Client: Which surface does this minibinder cover on the ArsR family transcriptional regulator from Aminomonas paucivorans?

The target sequence: MTEPHEPHLDLDTCTDLLKALAHPVRLRMVLALEGGERCACELADLSPCDRTTSSKHLAVLREAGIVEDRREGTRILYSLKLSCVLSMLRCVNRFADPASDPGGCACSLPKEEPQRRKES

The starting binder, 63 residues long: PREMIDELNKILADPPEDYTGESTGILVLLTAHFFRMMGMLSHKEAREFANRAKRLIREARNQ

Computed backbone of the complex, before any changes:
């Protein structure tokens, strides 16, 4: 059964997504959205870069499908569209620190049981 | 696995446009982890690239 998975494993598409995440400012913006949506001005304040540069970073994330935006009056609010990226980033942190994971990163978070029911 | 190693080495040798050393290191770290998670790269191979990526990030931040 390989037919349904070939489009999901396109390395070029995955690499483009990773390129969108591979910037310290964009990582901070993505992490800041963990708690919910934030306005463009709040995300711009996460870095000392100007608003034009911040808008370019948000556009990169939006074009990659990582975030989405909506208008609320005169403000633009951003939220995570691809929320699984947070789990991936946490796993990358554990993977990057070999002292915190004796066998390396044993993370297989994309393949969870349907009834994991972990609330703590 | 050789295709994934070749891809990671290509990123290191010819980074995407406008990438700094820090962004290049982050990309390598993310990509190596992604390939490991998908079973396309061994843990040892992915860790070797992660260590190279961390050195790039550290060096870029110290400049």

Consultant: A largely hydrophobic, helical one. The binder's second helix lies across target L18, A22, P24, V92 and F95, and its third helix meets F95 and A96. Every structure and binding outcome here is computed, not measured.

Client: The first step is H33Y, where the binder's histidine rests against target C91, V92 and F95. Is the variant predicted to bind worse than the start?

Consultant: No, better, and it becomes the running best. Y33 keeps those partners, while binder I26 gains target H23 and binder L30 gains target L18. The larger ring probably covers this nonpolar patch more fully.

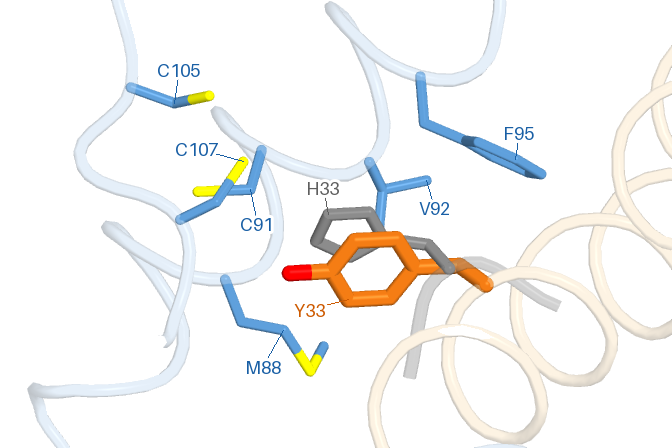
H33Y beside target C91, V92 and F95, with the old side chain gray, the new one orange and target residues blue. The close-ups each come from a single predicted structure, whose polar contacts are dashed; the text counts only contacts that most of the models share.

Client: A50, in the binder's third helix, touches target F95. Would A50M help or hurt?

Consultant: Hurt, the predictions say, so alanine stays. M50 reaches target A96 too, and binder H43 meets F95, but binder L29 loses both F95 and A96. The long side chain may crowd out its neighbor.

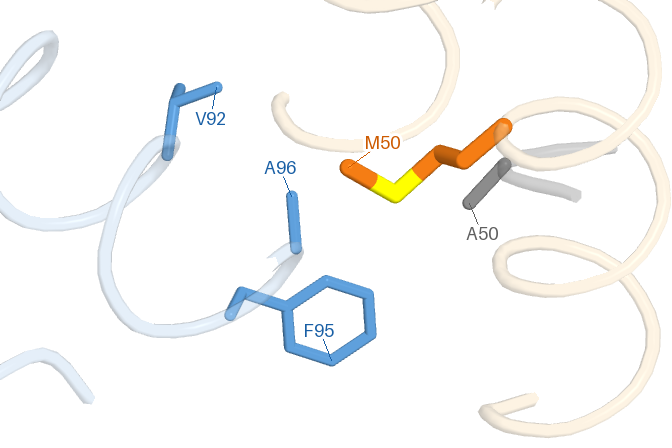
A50M with target V92, F95 and A96.

Client: Next come Y19D and A46M together. Binder Y19, in a loop, hydrogen-bonds to the target's K19 backbone and touches A22; binder A46 lies against target F95. Is stronger binding predicted?

Consultant: No, it appears far weaker, with no reliable placement of the binder, and both are dropped. Aspartate may be too short and polar to replace the ring, or methionine too bulky beside F95; this step cannot separate them.

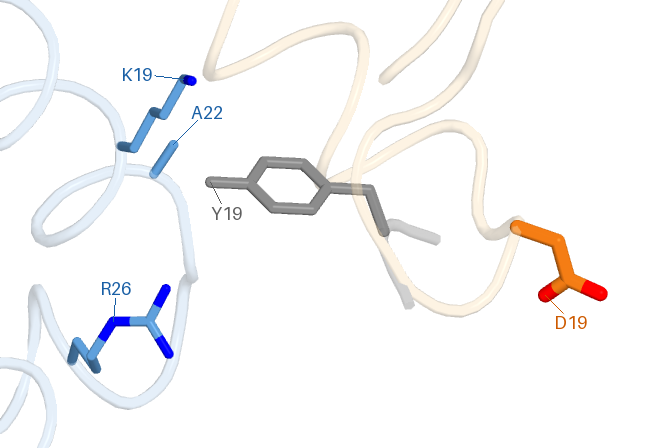
Y19D laid onto the earlier design's pose, near target K19, A22 and R26.

Client: Back to binder A50, against target F95. Would swapping the running best for A50V improve our hit?

Consultant: No, it is a lateral change in the predictions and is not kept. V50 adds target A96 and binder Y33 reaches target L109, while binder L29 loses F95. A compact nonpolar group seems to fit.

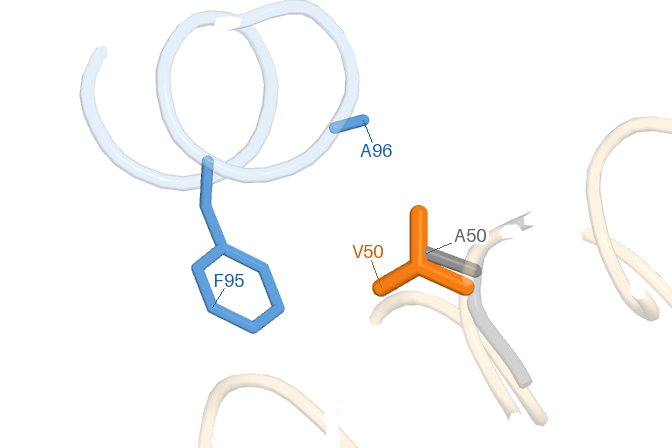
A50V next to target F95 and A96.

Client: Now L29I with Y33H. Binder L29 contacts target V92, F95 and A96, and Y33 contacts C91, V92 and F95. Is the effect on affinity positive, negative or null?

Consultant: Negative, as modelled, so neither is adopted. I29 retains only A96; H33 keeps the tyrosine's partners, but binder L30 loses target L18. Undoing the first step plausibly costs something, though isoleucine may contribute.

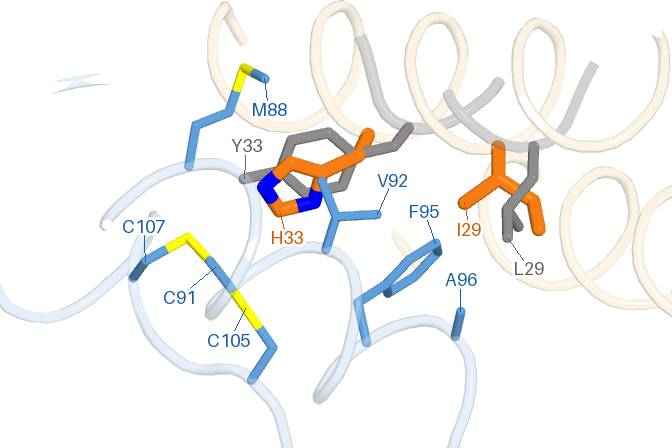
Y33H and L29I with target C91, V92, F95 and A96.

Client: Is binding diminished by A50S, again replacing the binder alanine that touches target F95?

Consultant: Yes, predicted binding is diminished, and alanine remains. S50 still meets F95 and binder Y33 gains target M88, but binder S23 loses its hydrogen bond to the target's A22 backbone, and binder L30 loses L18. Taken with methionine and valine, this suggests the position needs something both small and nonpolar.

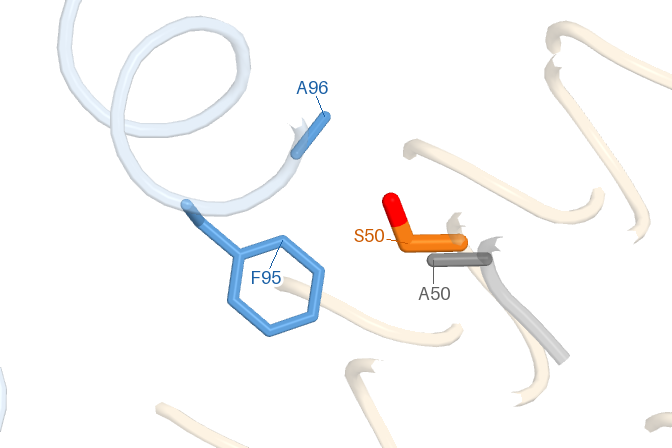
A50S alongside target F95 and A96.

Client: F35, in the binder's second helix, has no lasting contact with the target. Is F35Y worse than the running best?

Consultant: No, it is predicted to be better, and the running best now carries H33Y and F35Y. Y35 makes no lasting contact either, so the interface does not explain the gain.

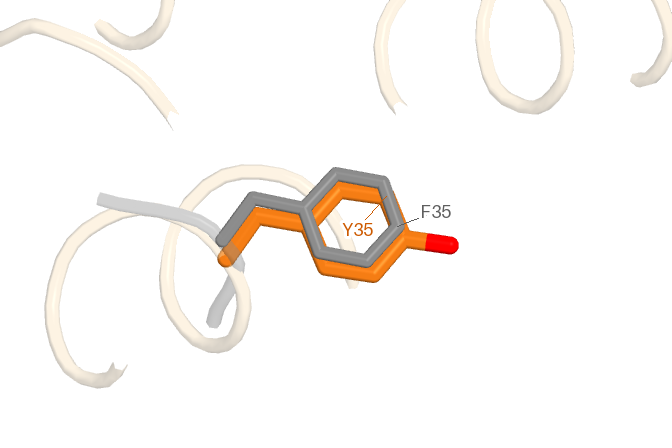
F35Y, with no target residue near enough to be drawn.

Client: Binder L27 sits against target L18, K19 and A22. Would L27Y help or hurt?

Consultant: Neither, really, in the predictions, so this step leaves leucine in place. Y27 has the same partners, but binder Y19 loses its hydrogen bond to the target's K19 backbone, and binder L30 loses L18 and A22. The ring may gain about as much as it displaces.

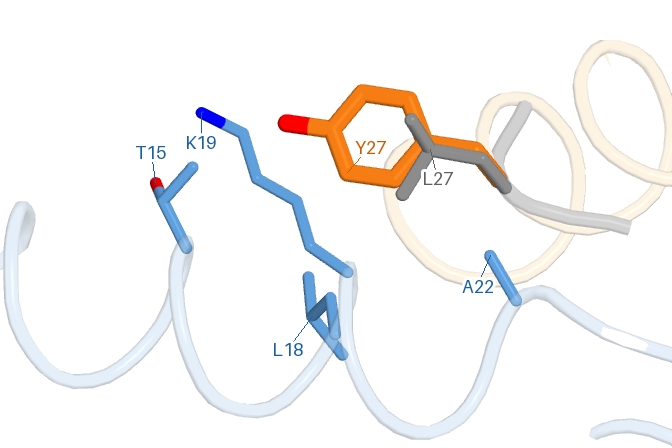
L27Y among target T15, L18, K19 and A22.

Client: H43, in the binder's third helix, does not consistently touch the target. Is H43D predicted to bind more strongly?

Consultant: No, it appears comparable and is set aside. D43 meets target E112, an unpromising pairing of like charges. Binder R47 gains target F95 as binder A32 loses it. This peripheral position seems to matter little.

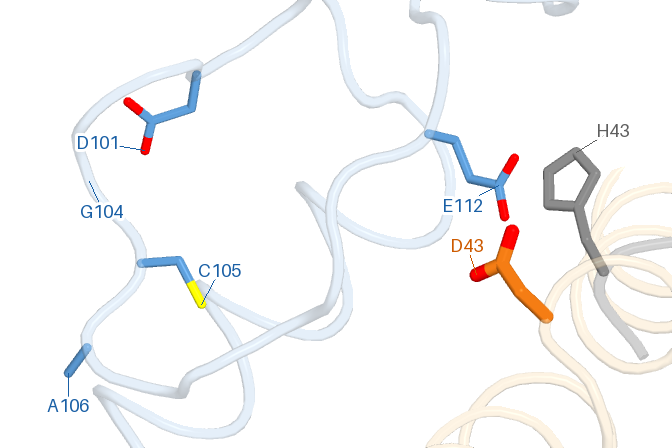
H43D near target D101, C105 and E112.

Client: Take H43F with R47K. Binder H43 has no regular partner, and R47 only grazes target F95 and P98. Would that swap improve our hit?

Consultant: No, the predicted change is lateral, and the running best stands. F43 contacts target F95 and K111, and K47 hydrogen-bonds to the F95 backbone. However, binder A32 loses F95 and binder M40 loses target L11, so gains and losses may cancel.

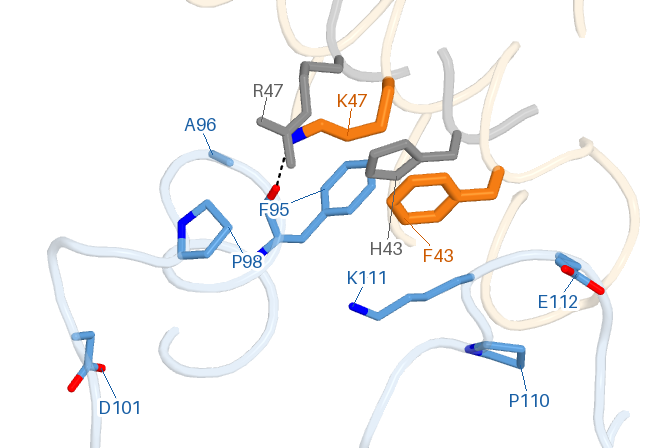
R47K and H43F with target F95, P98, K111 and E112.

Client: What is the effect on affinity of L27F plus Y33A? Binder L27 touches target L18, K19 and A22; Y33 touches C91, V92 and F95.

Consultant: The computed effect is negative, and both are discarded. F27 keeps the leucine's partners, but A33 gives up C91, which binder M37 picks up. Binder L30 loses L18 and binder A32 loses F95. Since position 27 tolerates tyrosine, removing the ring at 33 is the likelier cause, though this step does not isolate it.

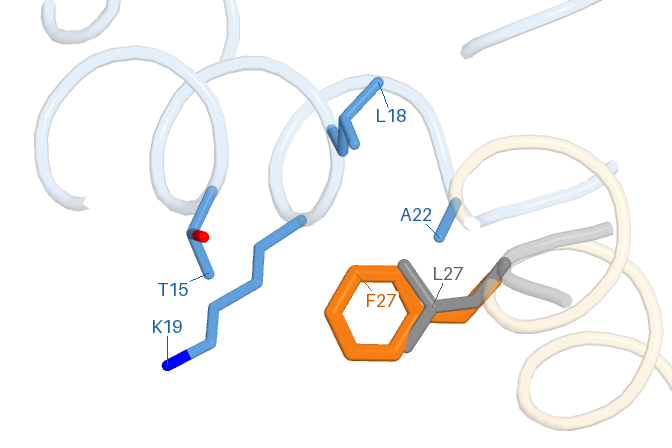
L27F beside target T15, L18, K19 and A22.

Client: Now L29I alone, where the binder's leucine meets target V92, F95 and A96. Is binding diminished?

Consultant: No, it is predicted to be about the same, and leucine stays. I29 holds F95 and A96 without V92, so a similar aliphatic group apparently suffices. That points toward Y33H in the earlier pair, although that design lacked F35Y.

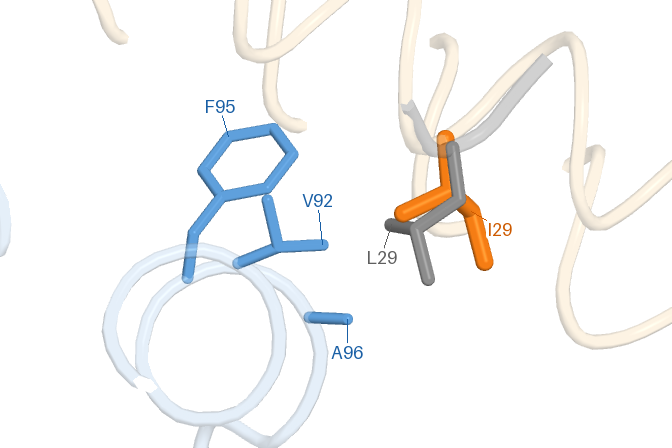
L29I against target V92, F95 and A96.

Client: Binder K54 leans on target A96 and hydrogen-bonds to its backbone. Is K54F worse than the running best?

Consultant: Yes, it is predicted to be worse, so lysine is retained. F54 still touches A96, but the hydrogen bond is gone. Backbone carbonyls at the end of a helix welcome a positively charged donor, which probably explains why phenylalanine falls short.

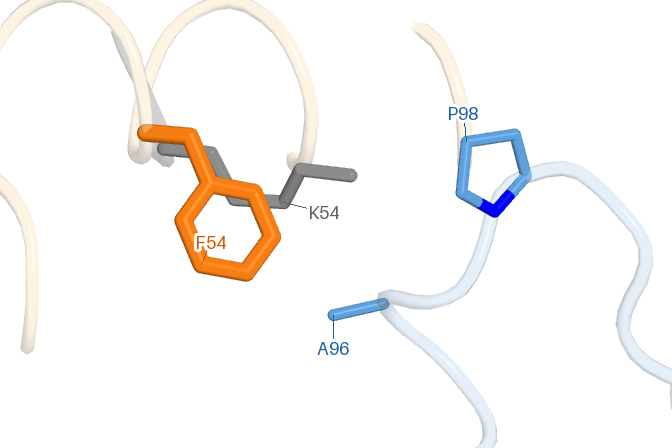
K54F near target A96 and P98.

Client: This step pairs E7Y with L27Y. E7, in the binder's first helix, has no persistent target contact, and binder L27 touches target L18, K19 and A22. Help or hurt?

Consultant: Help, by a large predicted margin, and both join the running best. Y7 just brushes target T15 and K19. Y27 keeps the leucine's partners, while binder Y19 loses its hydrogen bond to K19 and binder L30 loses L18. L27Y alone makes little difference, so E7Y seems necessary, either by itself or in cooperation with Y27. Such faint new contacts do not account for the size of the gain.

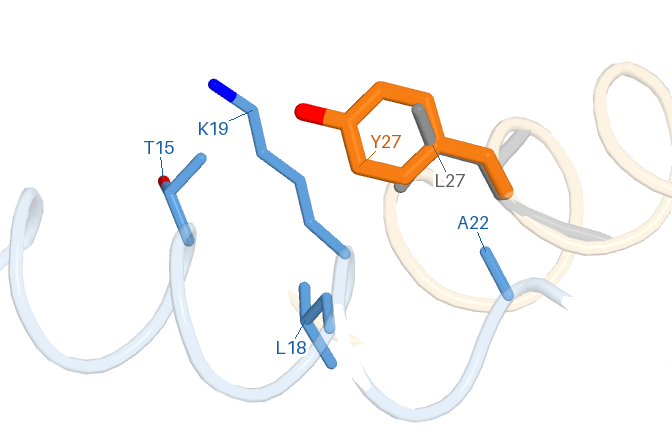
L27Y with target T15, L18, K19 and A22.

Client: Consider A32V with Y35L. Binder A32 contacts target F95, and Y35 only skims target L11. Is stronger binding predicted?

Consultant: No, it appears much weaker, with no dependable arrangement of the complex, and neither is kept. Branched valine may crowd F95 or strain the helix, and leucine removes the tyrosine favored earlier. Either substitution could be responsible.

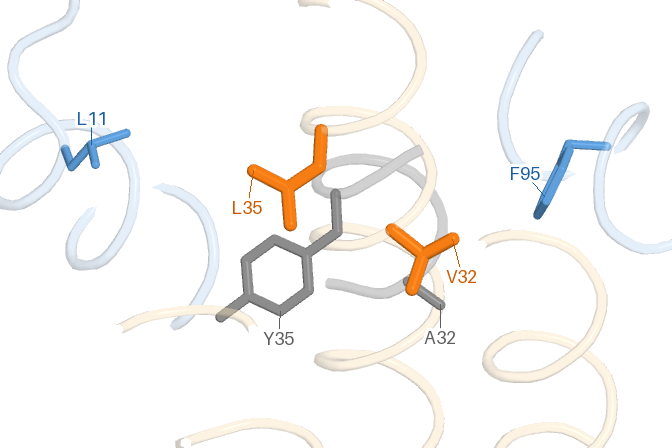
A32V and Y35L with target L11 and F95.

Client: Binder L30 nestles against target L21, A22 and V92. Would swapping in L30P improve our hit?

Consultant: No, it is a large predicted setback, and leucine stays. No trustworthy bound position emerges. Proline lacks the backbone NH that a helix needs, so it likely distorts the main binding helix while also removing a central hydrophobic side chain.

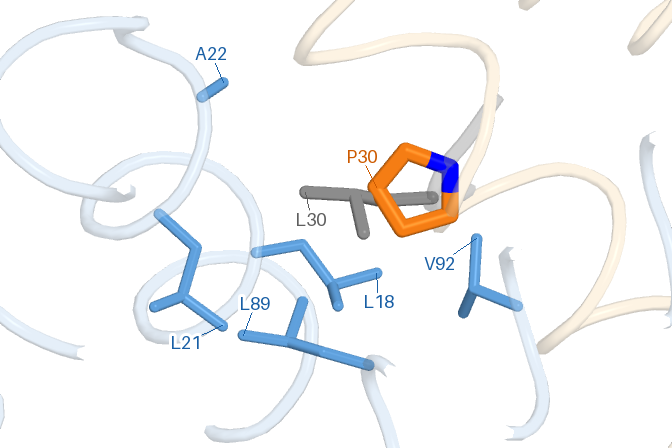
L30P laid onto the earlier design's pose, near target L18, L21, A22, L89 and V92.

Client: Which design comes out best overall?

Consultant: The one carrying E7Y, L27Y, H33Y and F35Y. It is predicted to bind far better than the start, with a confidently modelled interface.

Its sequence: PREMIDYLNKILADPPEDYTGESTGIYVLLTAYFYRMMGMLSHKEAREFANRAKRLIREARNQ

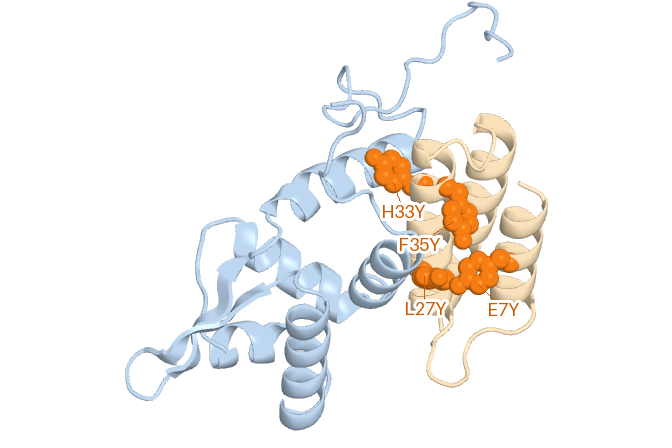
The whole final complex, with the target pale blue, the binder pale orange and the side chains that differ from the start as orange spheres.

Client: So what does this target want from a binder?

Consultant: The predictions favor an unbroken helix with a hydrophobic face. Binder I26, Y27, L30 and F34 cover the target's stretch from L11 to L27, while binder L29 and Y33 cover the patch around V92 and F95. Tyrosine is preferred at 33, and either leucine or isoleucine serves at 29.

Beside target F95, they favor a small nonpolar residue at binder position 50 and, less certainly, the alanines at 32 and 46. Position 54 does better with a lysine that can hydrogen-bond to the target's A96 backbone, while 43 seems permissive. Tyrosine at 35 and the tyrosine pair at 7 and 27 are also favored, for reasons the contacts leave unclear.

The things to avoid are proline in the binding helix, long or polar side chains at 50, phenylalanine at 54, and the paired substitutions Y19D with A46M and A32V with Y35L.